The target is a DUF5082 domain-containing protein from Oribacterium sp. oral taxon 078.

Target sequence: MGALFRGLPAAKGQKQGQDRGGFPMDREERRRRRILRQIRDLTRRKRKCEMVRYSLQTQKNRESARIQEWERESMGLRGREITNNVVILNRNEGNCASRFREDFVQCREYMDGKNREAENFTEALQDLIDRIQDKADELQERIDALYDEL

Starting minibinder: MKEYKFPDNQEGLDALIRVLAEAISSPIYGDDEPSIDLESFDSFEPVVEAIVDVDDDDETPEQEFVTASGLEVDVLFRGGEWYVTIERADD

The predicted pose of the binder on its target:
């Protein structure tokens, strides 16, 4: 088991009690510790943003896969609608053909409406993902600035 | 009534976000004329933002909302863990 988790720097701050006669060194050491603490806190918060973003992306991918599956099924209906329209137009002799066409159109419009609603939901998820990423980027900029102050 | 407890790590947040997202999702092939619930998303979004903002405060703001399907969702962070309660909003 290593004692390295105690955070014992090799030489610089370990003997502060022995080298505390210099006021500028004590002030500089307090400044560095404050900056390092700020970096640690921002890094932890950035990590949480990244974890939540990953979780949201996973949910968006699930929804997108469901939409793609639904679209493949509806393409079969659209293909049959087009073929049936050609046959109906060539042989349309009554109200039965017109009613059959109306049922296909109503079914397709219902399915397209549901797909649009599902796409609106995934777009809202993406907007949230983007905002969480913006928060993480802002935190990283602050972390970089703090490292420059060391 | 469903009750969940998740740790504050990647696996716990995946489960937390999944439970919240499923509560507001409207399945395309659902039985009870479900709709895509963008109104519930307006309530879900601030809860997710509160999750990323939770840091050192042991006393976190309790977040709650009601979905369009009538589910009451309650989210609380306490003692380093996430607590979620989902129940039908009868009262």
């Amino acid at each position: 088991m290593g004692a390295l988790f105690r955070g014992l720097p090799a030489a610089k701050g370990q003997k502060q009690g022995q080298d505390r006669g210099g006021f500028p060194m004590d002030r500089e050491e307090r400044r560095r510790r404050r900056i390092l603490r700020q970096i640690r806190d921002l890094t932890r918060r950035k990590r949480k943003c990244e974890m939540v973003r990953y979780s949201l992306q996973t949910q968006k991918n699930r929804e997108s896969a469901r939409i793609q599956e639904w679209e493949r099924e509806s393409m079969g209906l659209r293909g049959r609608e087009i073929t049936n329209n050609v046959v109906i137009l060539n042989r349309n002799e009554g109200n039965c053909a017109s009613r059959f066409r109306e049922d296909f159109v109503q079914c397709r419009e219902y399915m397209d409406g549901k797909n649009r609603e599902a796409e609106n939901f995934t777009e809202a998820l993406q907007d949230l993902i983007d905002r969480i990423q913006d928060k993480a980027d802002e935190l990283q900029e602050r972390i970089d600035a703090l490292y420059d102050e060391l | 009534m469903k009750e969940y407890k998740f740790p504050d790590n990647q696996e716990g947040l995946d489960a937390l976000i999944r439970v919240l997202a499923e509560a507001i999702s409207s399945p395309i092939y659902g039985d009870d004329e479900p709709s895509i619930d963008l109104e519930s998303f307006d309530s879900f979004e601030p809860v997710v933002e509160a999750i990323v903002d939770v840091d050192d405060d042991d006393e976190t703001p309790e977040q709650e909302f009601v979905t369009a399907s009538g589910l009451e969702v309650d989210v609380l962070f306490r003692g380093g863990e996430w607590y979620v309660t989902i129940e039908r909003a009868d009262d």

Every structure and outcome here reflects how a prediction model sees the interface, and none is a laboratory measurement.

The first step makes the binder swaps Q10V, F44K and E45L, and predicted affinity decreases sharply. In the parent sequence, Q10 hydrogen-bonds to target M51 and S55, F44 rests on target L56, and E45 forms a salt bridge with target R131. The variant cannot be placed reliably, but its side chains cannot make those polar bonds, and lysine brings a charge toward a nonpolar surface.

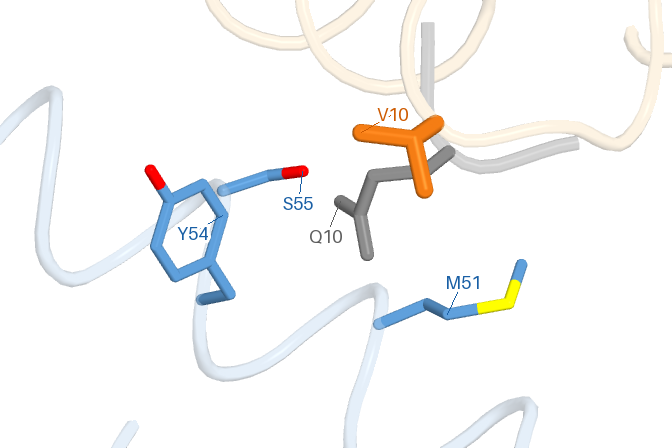
Q10V overlaid on the parent pose near target M51, Y54 and S55, with the old side chain gray, the new one orange and target residues blue. Each close-up shows one of several predicted models, with close polar atoms joined by dashes; the description keeps to bonds found in a majority of the models.

With F41H, F44R and E49D, computed binding goes far down. Binder F41 originally lies against target F121, A124, L125 and L128, while binder E49 pairs with target R131. No dependable pose emerges; replacing two phenylalanines with polar residues plausibly spoils the hydrophobic face of the binder's second helix.

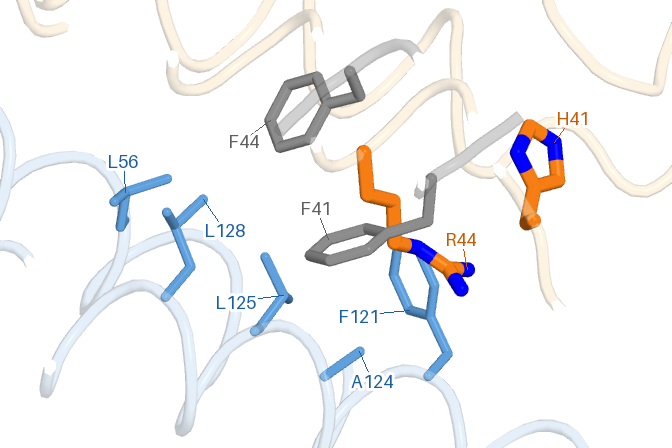
F44R and F41H overlaid on the parent pose, with target L56, F121, A124, L125 and L128.

Next come D14N, Y29F and P34G, and predicted affinity increases. Binder Y29 touched target W70, whereas F29 also reaches target R66 and A118, perhaps settling more easily without the hydroxyl. Binder N14 keeps its hydrogen bonds to target S55, and G34 retains the backbone bond to target K114. No swap can be credited alone, and all three enter the parent sequence.

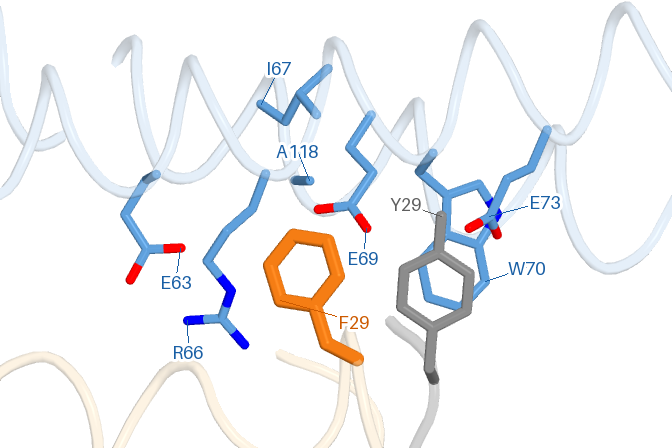
Y29F among target R66, I67, W70 and A118.

The combination E22D, S25V and D55Q is predicted to be harmless but no better, so it is not kept. Binder D22 gains a salt bridge to target R62, while V25 loses the hydrogen bond to target E63 and Q55 loses the salt bridge to target R44. These changes may cancel, or each may matter little.

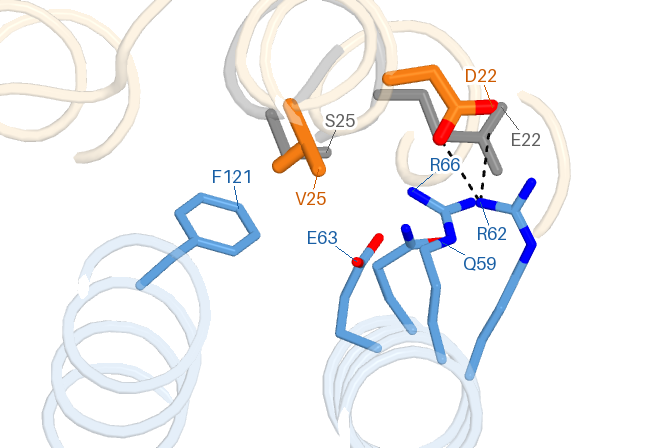
S25V and E22D with target Q59, R62, E63, R66 and F121.

A variant carrying A21V, D32P and V52H is far inferior by the score. Binder V52 sat against target C49, V52, I132 and K135; histidine exchanges target V52 and I132 for K48. A polar ring may fit this largely hydrophobic site poorly, although added bulk at binder position 21 or a stiffer loop could contribute.

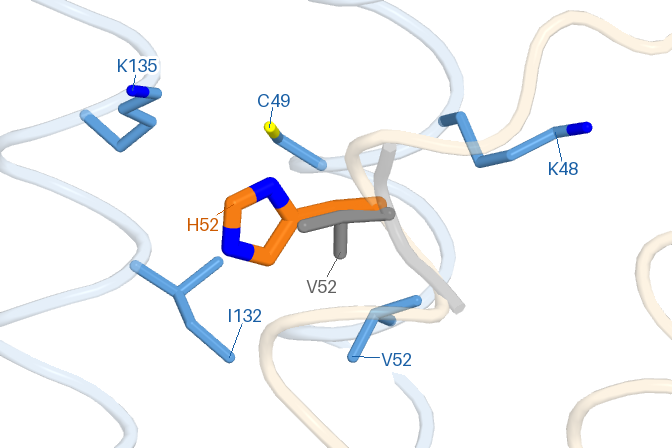
V52H with target K48, C49, V52, I132 and K135.

Introducing Q10F, A21E and S25L sends computed binding steeply down. Binder F10 still touches target M51 and Y54 but lacks glutamine's hydrogen bonds, and L25 loses the bond to target E63. Binder E21 gains no partner for its charge. Nonpolar contact may be a poor substitute for the bonds at binder position 10.

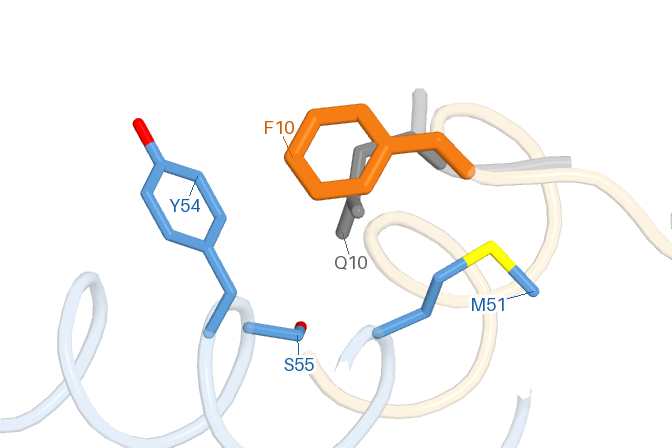
Q10F beside target M51, Y54 and S55.

After V48M, D53Y and D56Y, predicted affinity is about unchanged, and the parent sequence stays. Binder residue 48 shifts from target L128 to target V52, and the tyrosines give up salt bridges to target R45 and R44. Binder Y53 instead lies against target R45 and bonds to it through the backbone, suggesting these ion pairs are replaceable.

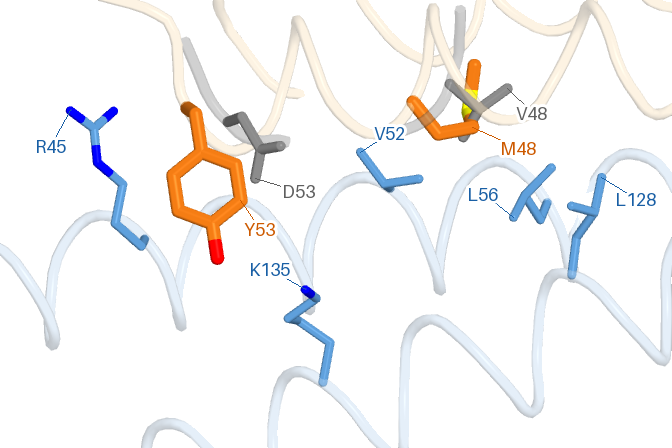
V48M and D53Y with target R45, V52, L56, L128 and K135.

The swaps E22R, F41G and E45D are together predicted to be harmful. Binder D45 preserves the salt bridge to target R131, but R22 finds no lasting partner, and G41 has no side chain to cover the patch around target F121 and L125. The missing ring is a likely cause.

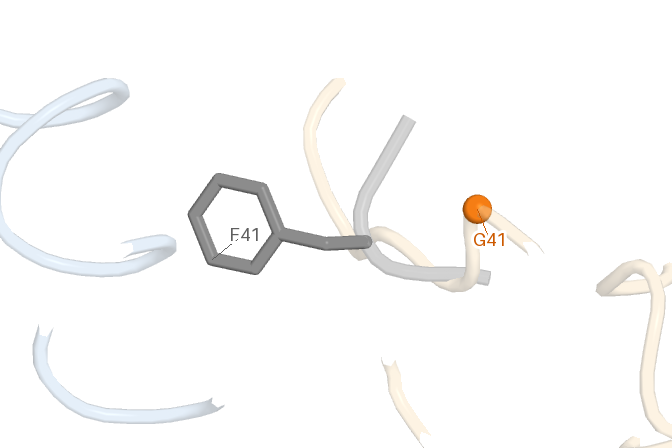
F41G, with the earlier binder overlaid on the new pose.

With L13M, A21G and F44R, predicted affinity decreases greatly. Binder L13 and A21 had touched target M51 and Q59, respectively, and the variant's position is uncertain. Although binder F44 only grazes the target in the parent sequence, every positive charge tried there accompanies an unreliable pose, perhaps because its surroundings are hydrophobic. Glycine may also loosen the first helix.

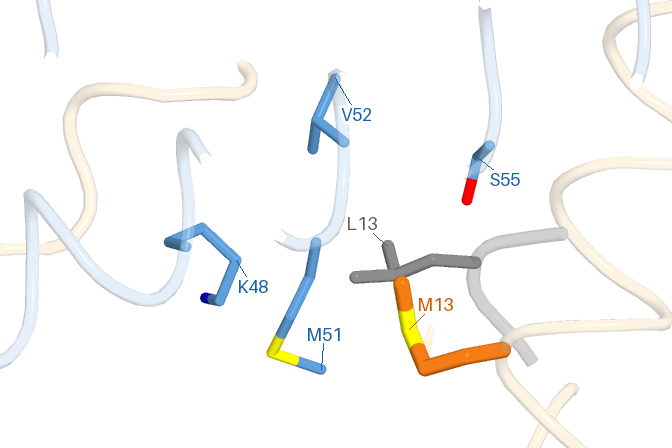
L13M overlaid on the parent pose, with target K48, M51, V52 and S55.

The next step, L38Y, F41M and V48T, is much inferior by the score. Binder L38 had no stable contact, whereas F41 and V48 both met target L128. Without a trustworthy pose, one can only infer that losing the ring at 41 and adding a hydroxyl at 48 disrupts this nonpolar face.

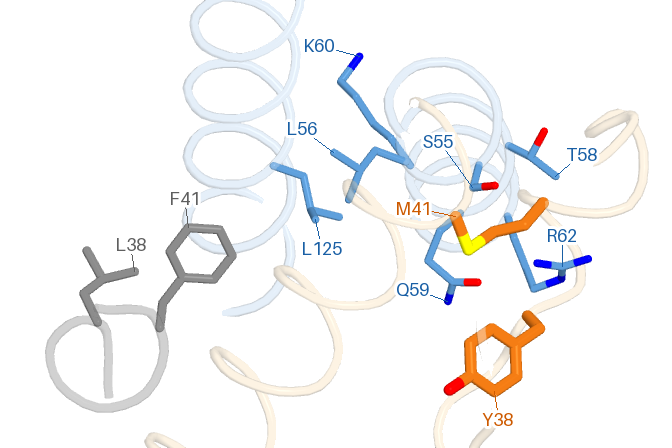
F41M and L38Y overlaid on the parent pose, with target S55, L56, Q59, R62 and L125.

Under D32V, G34M and F41Y, computed binding goes down. Binder Y41 keeps target F121 and A124 but loses L125 and L128, as might be expected of a hydroxyl among leucines. In the binder's loop, M34 loses the backbone bond to target K114, and V32 adds no lasting contact.

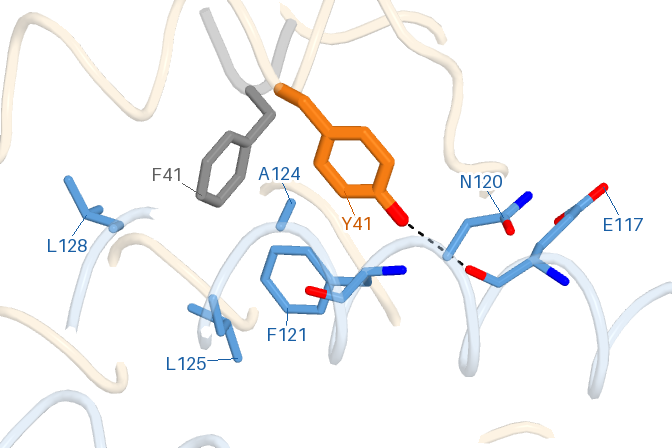
F41Y near target F121, A124, L125 and L128.

Combining I17R, R18K and S25V is predicted to be very harmful. Binder I17 had nestled against target S55 and L56, and R18 against target Q59 and R62; the new arrangement is unresolved. Since S25V was tolerated in an earlier combination and R18K preserves charge, suspicion falls mainly on arginine replacing the hydrophobic isoleucine.

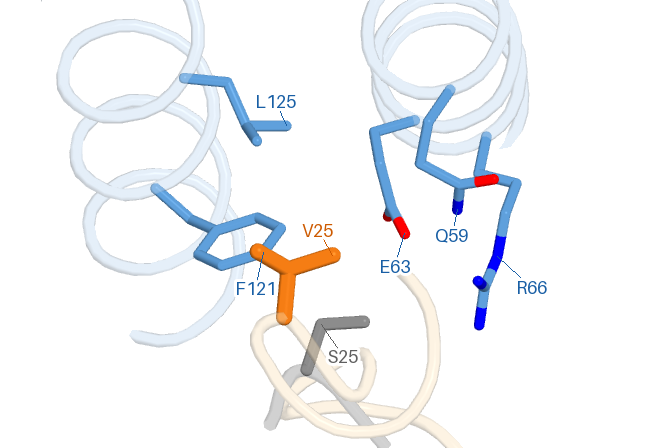
S25V overlaid on the parent pose, with target Q59, E63, R66, F121 and L125.

For D8W, A21K and L38W, computed binding goes down a long way. Binder K21 gains a salt bridge to target E63 but approaches the like-charged target R66. Binder W38 adds contacts with target N120, F121 and A124, while W8 forfeits the salt bridge to target K48. Hydrogen bonds from binder N14 and S25 also disappear, so the larger residues may unseat the first helix.

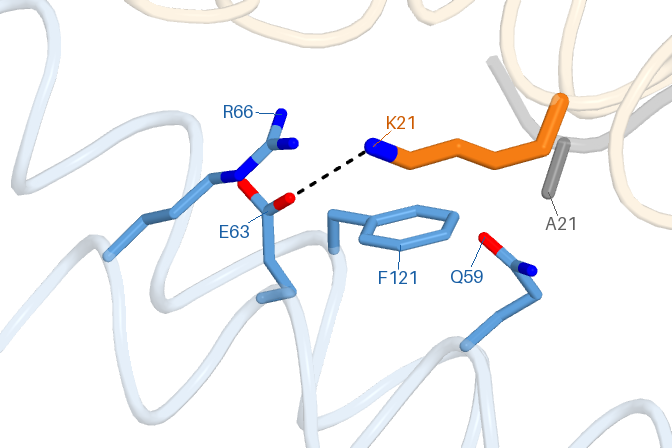
A21K among target Q59, E63, R66 and F121.

A large decrease in predicted affinity follows Q10I, L13M and F41Y. Binder I10 loses the hydrogen bonds to target M51 and S55, and residue 13 moves from target M51 to target V52. Binder Y41 bonds to the backbone of target A124 but again leaves target L125 and L128. The new bond apparently cannot repay the losses.

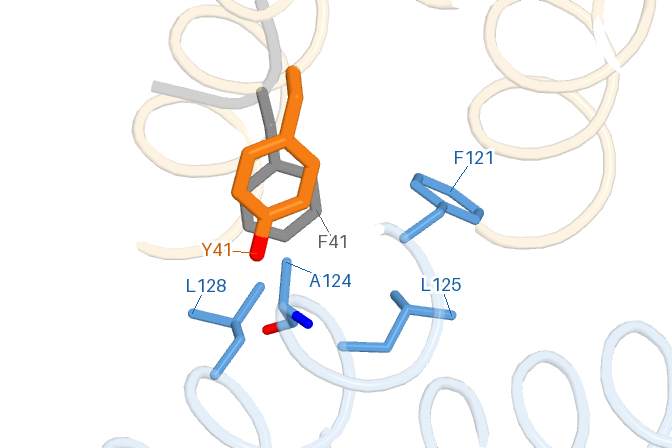
F41Y with target F121, A124, L125 and L128.

The variant with G30E, I51M and D55Q is superior by the score and becomes the parent sequence. Binder M51 makes a backbone hydrogen bond to target K48, which isoleucine only brushed, and Q55 rests against target R44 in place of a salt bridge. Elsewhere, binder E22 gains a hydrogen bond to target Q59, while binder E49 loses its pairing with target R131. Binder E30 has no steady partner. These mixed changes do not clearly explain the gain.

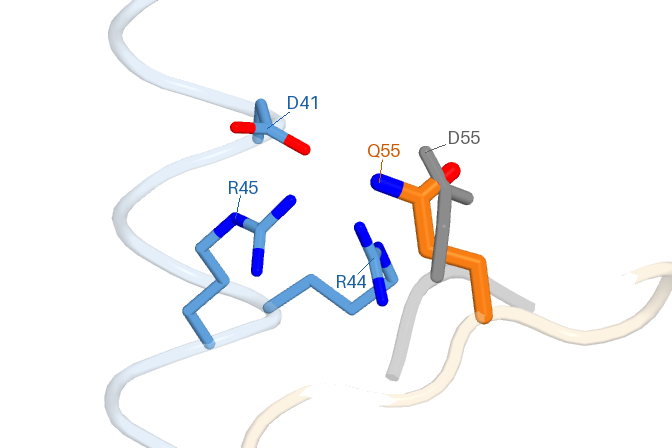
D55Q beside target D41, R44 and R45.

With I24V, S25I and M51L, computed binding goes down. Binder V24 and I25 still touch target F121, but I25 cannot hydrogen-bond to target E63, and L51 loses the backbone bond to target K48. Because the E63 bond was lost without penalty in earlier steps, its absence alone is an unconvincing explanation.

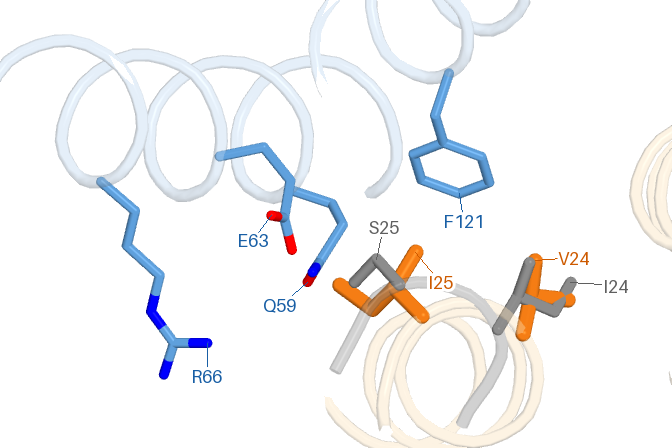
S25I and I24V with target Q59, E63, R66 and F121.

The swaps S26W, I28Y and Q55W are predicted to be harmful. Binder S26 had hydrogen-bonded to target R66, and I28 had fitted against target K114, E117 and A118; neither replacement holds a contact. Binder W55 leaves target R44 and merely skims target K48. The rings may be too bulky for these sites.

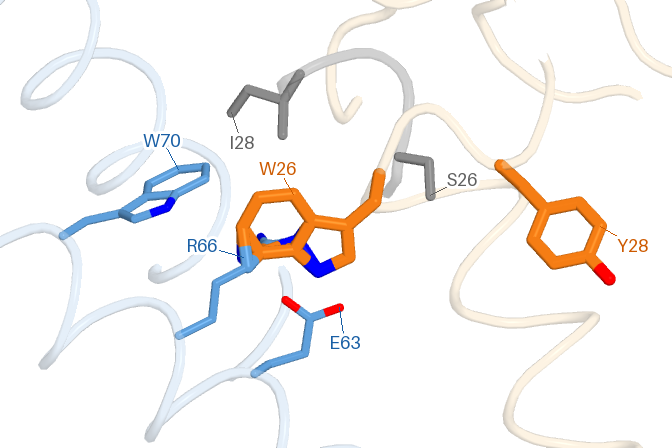
I28Y and S26W, with the earlier binder overlaid on the new pose near target E63, R66 and W70.

The best design by predicted affinity carries D14N, Y29F, G30E, P34G, I51M and D55Q: MKEYKFPDNQEGLNALIRVLAEAISSPIFEDDEGSIDLESFDSFEPVVEAMVDVQDDDETPEQEFVTASGLEVDVLFRGGEWYVTIERADD

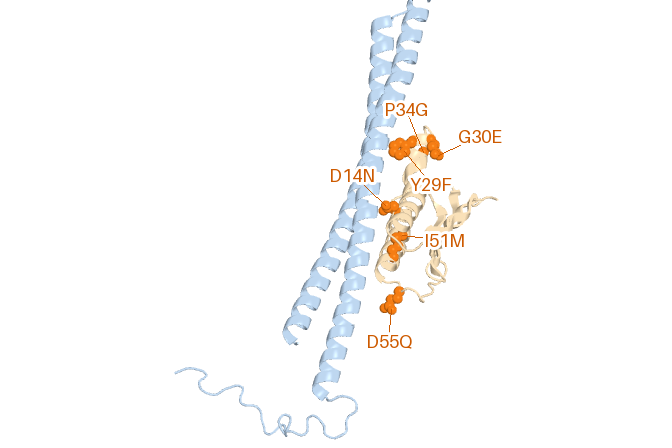
The final complex, with the target pale blue, the binder pale orange and side chains that differ from the start as orange spheres.

The predictions favor a binder whose two helices cover the target's hydrophobic surface with closely fitting side chains. These include binder I17 and F44 at target L56, I24 and F41 around target F121, I28 at target A118, F29 at target W70, and V52 at target C49 and V52. Phenylalanine is preferred at binder position 41, where every alternative accompanies lower predicted affinity.

Around this core, they favor neutral hydrogen-bonding residues, binder Q10 and N14, facing target S55, a compact alanine at binder position 21, and backbone bonds to target K114 and K48, as made by binder G34 and M51. Salt bridges to target R44 and R45 appear negotiable. The changes to avoid in the binder are positive charge at 17 or 44, nonpolar replacements at 10, glycine or larger residues at 21, histidine at 52, and big aromatic rings at 26 and 28. Since the swaps always come in groups, each single-position preference remains an inference.